Researcher: The target is UPF0270 protein VCM66_2532 from Vibrio cholerae serotype O1.

Target sequence: MIIPWQEIAPETLDNLIREFVLREGTDYGDIEVSLDEKIAQVRTQLQSGQAVIVYSELHETVDIKCHPF

Starting binder: PSEIELMAMKHKALLKQTRRLIEDEANPNPREAKRILRELERMERRVPFLKASARARAKMSDELALAIIYVRVVIIELEKRKAELAGGPPNQ

In silico complex, binder last:
């Protein structure tokens, strides 16, 4: 279920974005784009509606979907 | 099991109950979802007092805060469904 990212406390949202970026950026070859730049990209995608926060009851956590449909 | 582990188990159980409320399309029950919300809020207030690492407490607090937002969205959806069912049958 999509939850509004605006309702998430800023500190929690920052941690979620950082965790998402680290999970997605564990592959070799992402060294050229800084962690801060990747975080800023995700923030921009949330603000523009290109990304959404999806809550999963099964996993008891959220995921970030950066290409909604 | 530790108090934080028991809380994690209760968190999981409350999310399963919430999912079942969503899946029951014929009988929307926002009152039960509001009960779940109150329980999650009580658990979130308890987290600072748990005997666990600061990291484990911070993680549990974040997970409960997200669950609270999720259940609030579910309550809105269930209230909408209840109002739609009470507003009369579809034109069919």
């Amino acid at each position: 279920m999509i939850i509004p990212w605006q309702e998430i406390a800023p500190e929690t949202l920052d941690n979620l974005i950082r965790e998402f970026v680290l999970r997605e950026g564990t592959d070799y070859g992402d060294i050229e784009v800084s962690l801060d730049e990747k975080i800023a990209q995700v923030r921009t995608q949330l603000q523009s509606g290109q990304a959404v926060i999806v809550y999963s009851e099964l996993h008891e956590t959220v995921d970030i979907k950066c290409h909604p449909f | 099991p530790s108090e934080i582990e028991l809380m994690a188990m209760k968190h999981k159980a409350l999310l399963k109950q919430t999912r079942r409320l969503i899946e029951d399309e014929a009988n929307p029950n926002p009152r039960e979802a509001k009960r779940i919300l109150r329980e999650l809020e009580r658990m979130e207030r308890r987290v600072p007092f748990l005997k666990a690492s600061a990291r484990a407490r911070a993680k549990m607090s974040d997970e409960l805060a997200l669950a609270i937002i999720y259940v609030r969205v579910v309550i809105i959806e269930l209230e909408k469904r209840k109002a739609e069912l009470a507003g009369g049958p579809p034109n069919q």

Modeller: All structures and binding outcomes here are computed predictions, and none has been measured.

Researcher: On binder helix 3, E63 grazes target E60, A67 grazes target Y55, and I69 rests against target I3, P4, E7 and I8. How would you categorise E63A, A67S and I69V together?

Modeller: Affinity-enhancing, by prediction, so this variant becomes the baseline. V69 and S67 retain the old contacts, A63 has no steady partner, and binder D62 gains a hydrogen bond to target N15. Removing an acid near target E60 may ease repulsion, but no mutation can be credited individually.

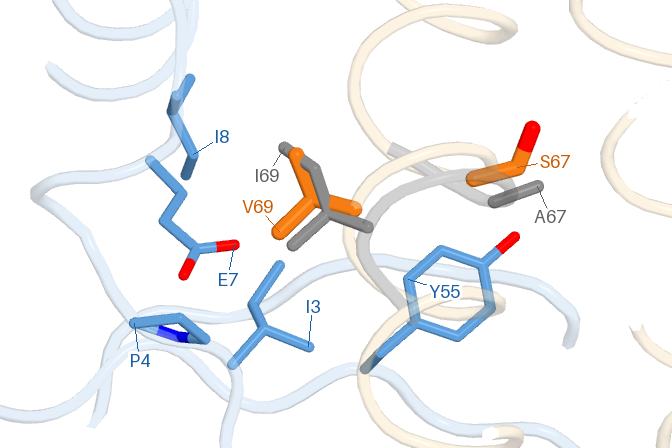
I69V and A67S appear with target I3, P4, E7, I8 and Y55, with old side chains gray, new ones orange and target residues blue. Dashes in these pictures mark polar contacts in a single prediction; only those that persist from model to model count as bonds in the text.

Researcher: On binder helix 1, R19 contacts target E57 and I22 brushes target M1 and E57; on helix 3, V74 meets target M1. Are R19Y, I22Y and V74F good or bad for binding?

Modeller: Very bad, as modelled. Both tyrosines form hydrogen bonds, but binder D62 loses target T12. The added rings may shift the binder's seating.

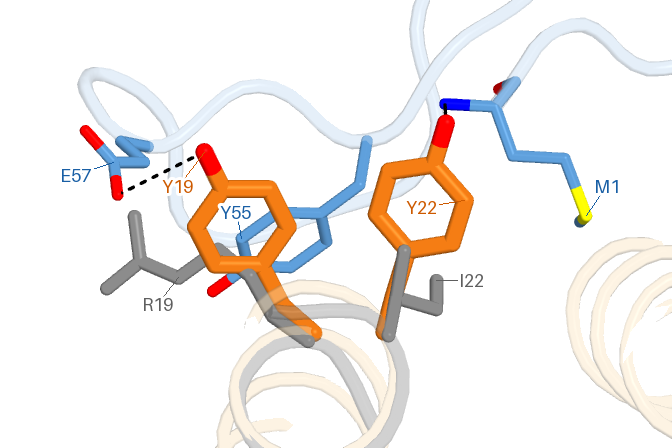
R19Y and I22Y appear with target M1, Y55 and E57, the old binder overlaid on the new pose.

Researcher: Binder V73, on helix 3, sits against target M1, I3 and P4. How does V73K compare with the baseline?

Modeller: It is predicted to underperform badly, with no reliable bound arrangement. A long, charged side chain probably fits this nonpolar patch poorly.

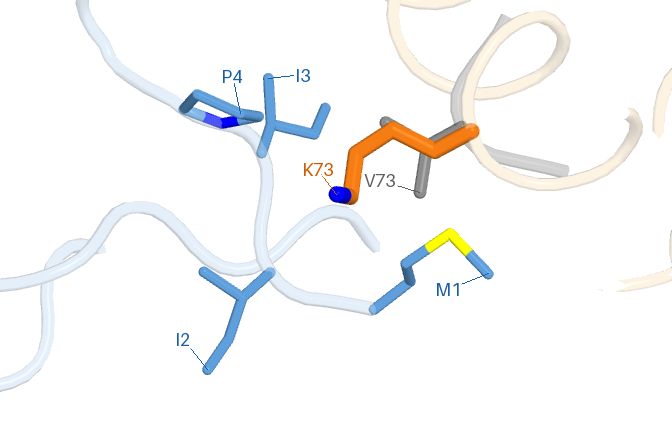
V73K is shown beside target M1, I2, I3 and P4.

Researcher: Binder Y70, on helix 3, contacts target M1, I3 and Y55 and hydrogen-bonds to E57. Which category fits Y70M?

Modeller: Strongly affinity-reducing, in the prediction. No dependable pose emerges, perhaps because methionine offers neither a flat face nor a polar partner for target E57.

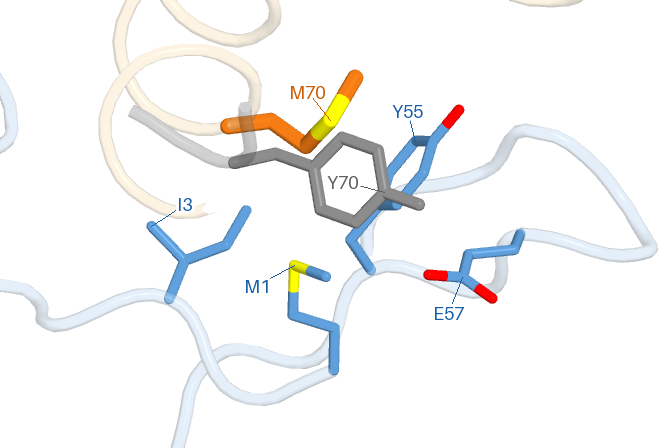
Y70M is shown with target M1, I3, Y55 and E57.

Researcher: Is Y70N, replacing that same tyrosine, good or bad?

Modeller: Bad for predicted binding. Asparagine still hydrogen-bonds to target E57 and touches M1, I3 and Y55, but binder V74 loses target M1. The smaller side chain probably fills the site less well.

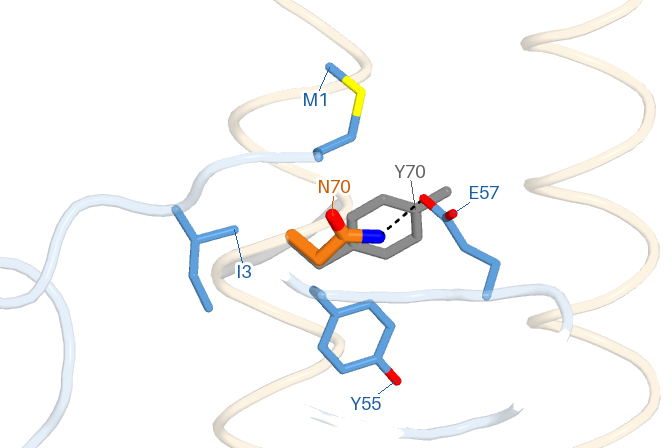
Y70N appears among target M1, I3, Y55 and E57.

Researcher: Binder A65, on helix 3, just reaches target T12. How does A65N fare against the baseline?

Modeller: It is expected to outperform it and is carried forward. Asparagine contacts target A9 and T12 and hydrogen-bonds to the A9 backbone, plausibly anchoring that loop as alanine's methyl cannot.

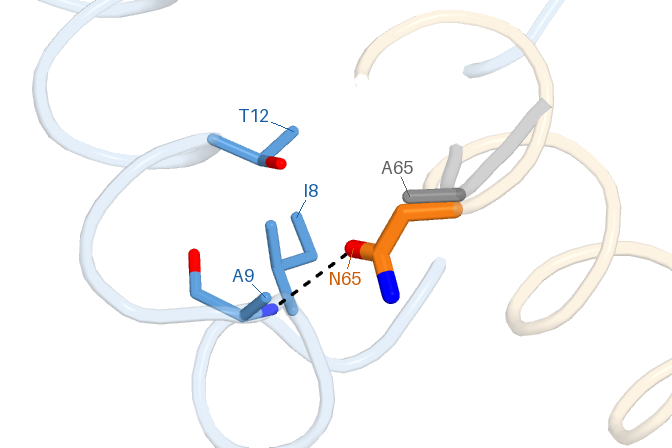
A65N is shown with target I8, A9 and T12.

Researcher: Binder K12, on helix 1, lies against target E60. How would you classify K12M?

Modeller: Probably affinity-reducing, though the prediction is uncertain. Methionine keeps the contact but may miss lysine's attraction to the acid.

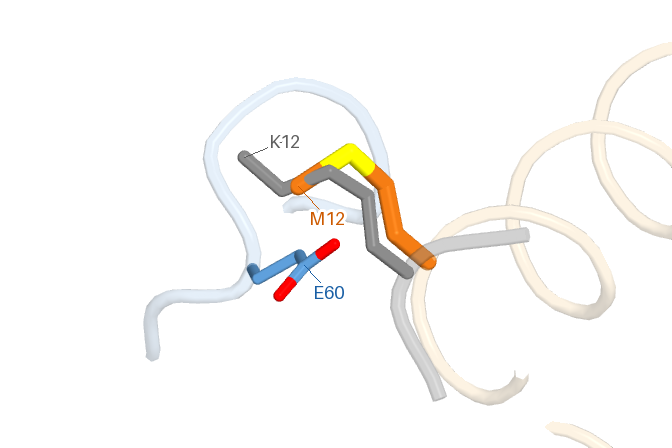
K12M appears beside target E60.

Researcher: Binder L15, on helix 1, touches target Y55 and E60, loop residue A26 has no steady partner, and Y70 spans target M1, I3, Y55 and E57. Good or bad: L15Y, A26K and Y70M?

Modeller: Very bad for computed binding. Y15 hydrogen-bonds to the backbone of target E57 and K26 stays unengaged, while M70 retains only target Y55. Y70M is the likely culprit, given its showing alone.

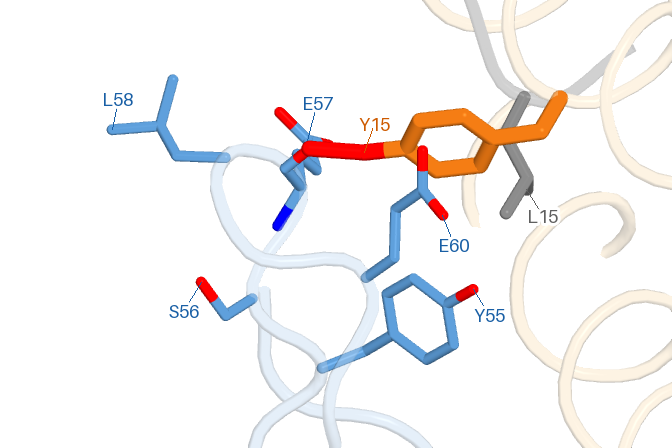
L15Y is shown with target Y55, S56, E57, L58 and E60.

Researcher: Binder K12 meets target E60, while N65 and Y70 hydrogen-bond to target A9 and E57 respectively. How do K12R, N65H and Y70H together compare?

Modeller: They are predicted to roughly match the baseline, which stays. R12 forms a salt bridge with target E60, and both histidines preserve the hydrogen bonds. Similar chemistry may explain the tie, though gains could mask losses.

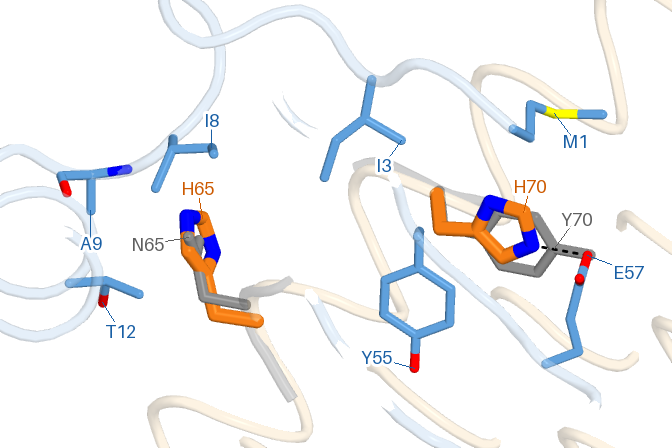
Y70H and N65H appear with target M1, I3, I8, A9, T12, Y55 and E57.

Researcher: Binder D62, on helix 3, hydrogen-bonds to T12 and N15 on a target helix. Where does D62Q fall?

Modeller: It is modelled as affinity-reducing. Glutamine keeps the bond to target N15 but loses the one to T12, and binder N65 sits less snugly against target A9. The shorter, charged aspartate probably suits both partners better.

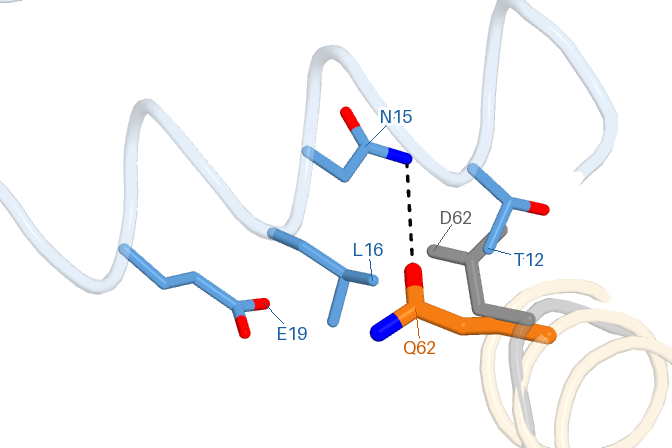
D62Q is shown with target T12, N15, L16 and E19.

Researcher: Binder R72, on helix 3, only skims target E7. Is R72H good or bad?

Modeller: Bad, the predictions say. Histidine makes no steady contact, and binder helix 1 contacts rearrange. Arginine's reach and charge may help even without close contact.

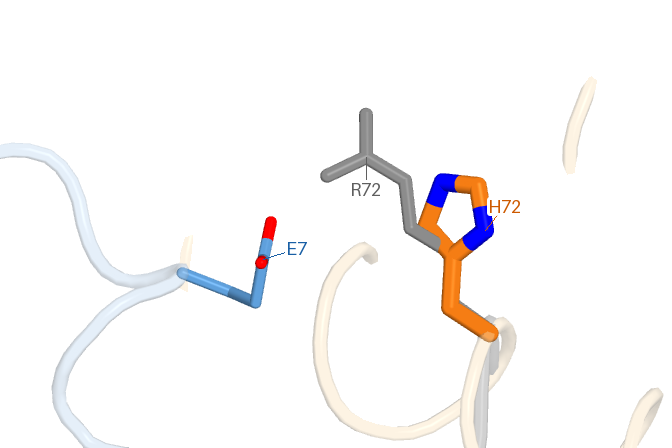
R72H appears with target E7.

Researcher: Binder I76, on helix 3, has no lasting target contact. How does I76R measure up?

Modeller: It is predicted to outperform the baseline and replaces it. Both R76 and binder R72 now form salt bridges with target E7, suggesting that this acid rewards long, positive side chains.

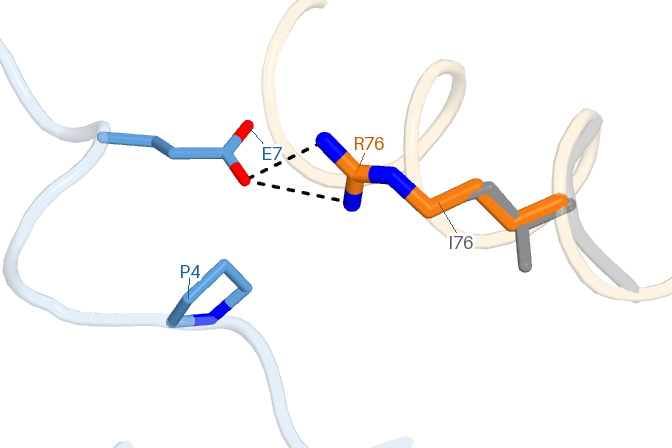
I76R is shown with target P4 and E7.

Researcher: Binder K12 touches target E60, R76 pairs with target E7, and L66, on helix 3, nestles against target I8, T12, Y55 and V62. Categorise K12A, L66F and R76Y together.

Modeller: Sharply affinity-reducing, as computed. F66 reaches target I3 and L16, but A12 and Y76 lack steady partners, and both bridges to target E7 vanish. Lost charge pairing may contribute; phenylalanine's own effect is unresolved.

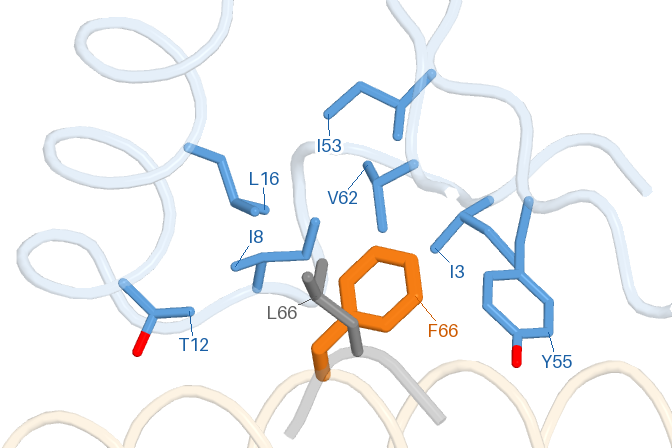
L66F appears among target I3, I8, T12, L16, I53, Y55 and V62.

Researcher: Binder I22 lightly touches target M1. Is I22V good or bad?

Modeller: Neither, by prediction, so it is not adopted. Valine has no steady contact, suggesting the original touch contributes little.

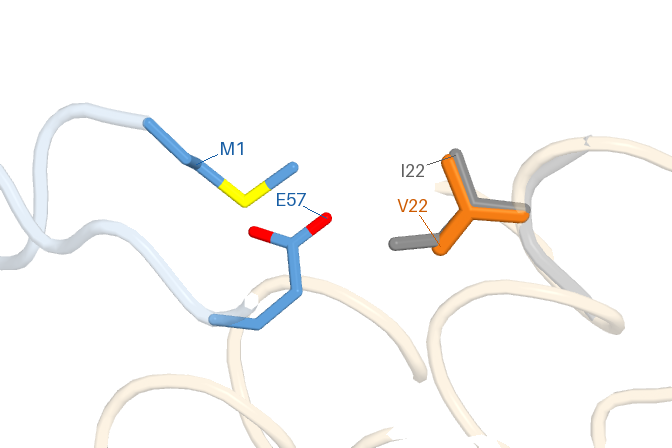
I22V is shown with target M1 and E57.

Researcher: Binder R76 bridges to target E7. How does R76K compare?

Modeller: It is expected to match the baseline, so arginine stays. Lysine makes the same salt bridge, so charge and reach seem to be what counts.

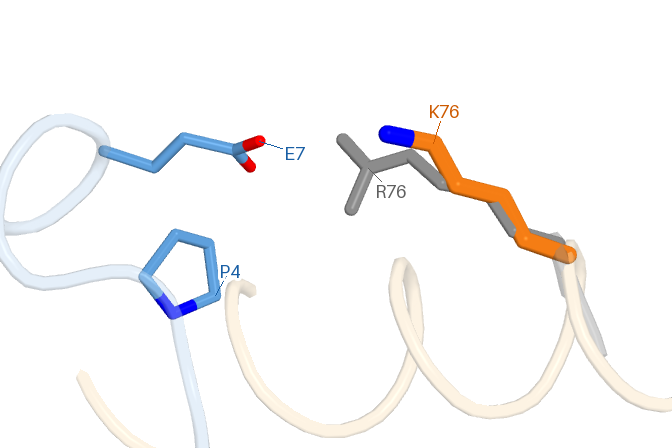
R76K appears beside target P4 and E7.

Researcher: Binder V73 covers target M1, I3 and P4. What category is V73S?

Modeller: Affinity-neutral in the model, and valine remains. Serine only brushes those residues and target I2. Set beside V73K, this suggests that staying small and uncharged matters more than close packing.

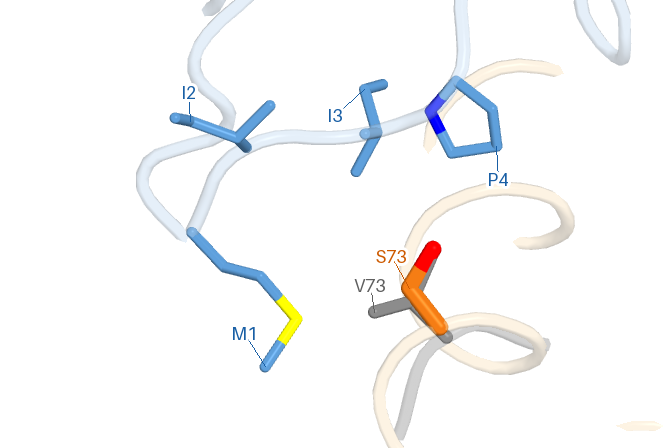
V73S is shown with target M1, I2, I3 and P4.

Researcher: In the current baseline, binder Y70 rests against target M1, I3, Y55 and E57. Good or bad: Y70R?

Modeller: Neither for predicted binding, so tyrosine stays. Arginine contacts target I3 and Y55 and forms a salt bridge with E57. Its length and flat, polar tip may provide a combination that methionine and asparagine lack.

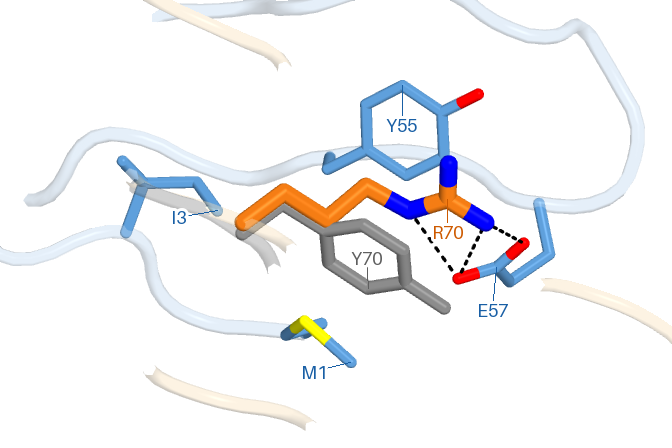
Y70R appears with target M1, I3, Y55 and E57.

Researcher: Binder L66 contacts target I8, T12, Y55 and V62. How do you rate L66I?

Modeller: As computed, it about equals the baseline and is not kept. Isoleucine loses target I8 but holds the others, so similar hydrophobic bulk seems sufficient.

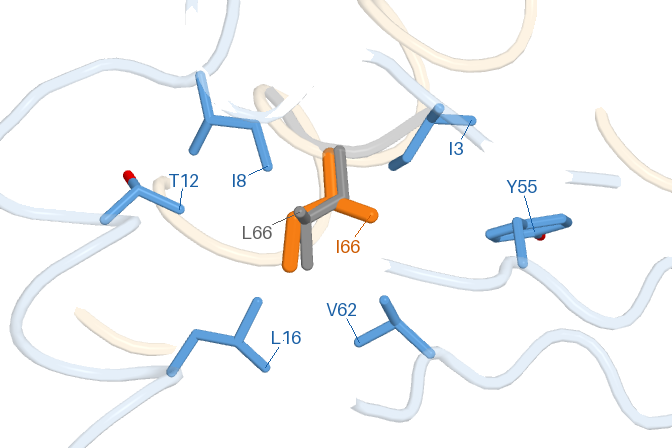
L66I is shown among target I3, I8, T12, L16, Y55 and V62.

Researcher: Binder P48 on helix 2, E84 on helix 3 and P89 in a loop all lack steady target contacts. Categorise P48K, E84L and P89G together.

Modeller: Affinity-neutral, by prediction, leaving the baseline unchanged. The replacements do not engage the target either, which probably explains it.

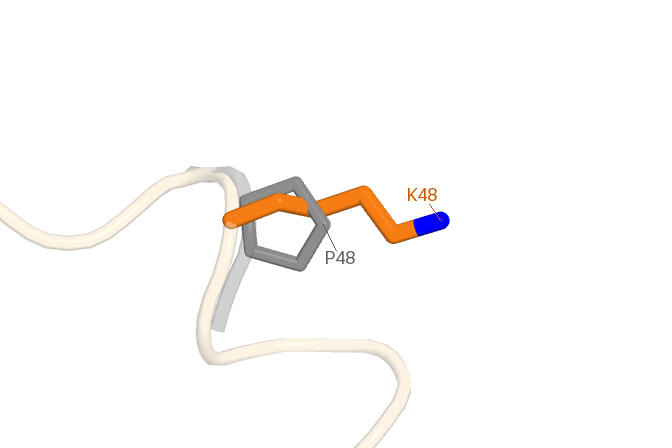
P48K is shown with no target residue near enough to draw.

Researcher: Which design is best overall?

Modeller: The one carrying E63A, A65N, A67S, I69V and I76R, predicted to bind far better than the start.

Its sequence: PSEIELMAMKHKALLKQTRRLIEDEANPNPREAKRILRELERMERRVPFLKASARARAKMSDALNLSIVYVRVVIRELEKRKAELAGGPPNQ

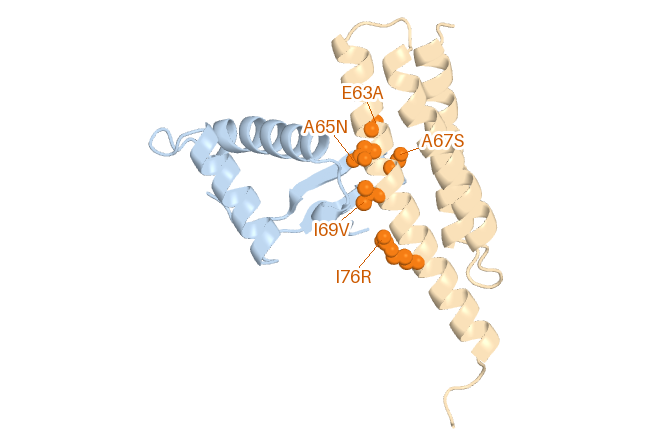
The final complex shows the target in pale blue and the binder in pale orange, with side chains changed from the start as orange spheres.

Researcher: What does this target want from a binder?

Modeller: The predictions favor an interface carried by binder helix 3, with aliphatic residues at 66 and 69 covering the patch formed by target I3, P4, I8, Y55 and V62. Binder position 70 does best with a sizeable side chain that both packs and offers polarity to target E57, such as tyrosine or arginine. Binder position 73 suits something small, either valine or serine.

Around that core, they favor binder aspartate at 62 for target T12 and N15, asparagine at 65 for the target A9 backbone, and long, positive side chains at 72 and 76 for target E7. A positive residue at binder position 12 probably helps beside target E60.

They disfavor methionine or asparagine at binder position 70, lysine at 73, glutamine at 62, histidine at 72, and adding aromatic rings at 19, 22 and 74 together.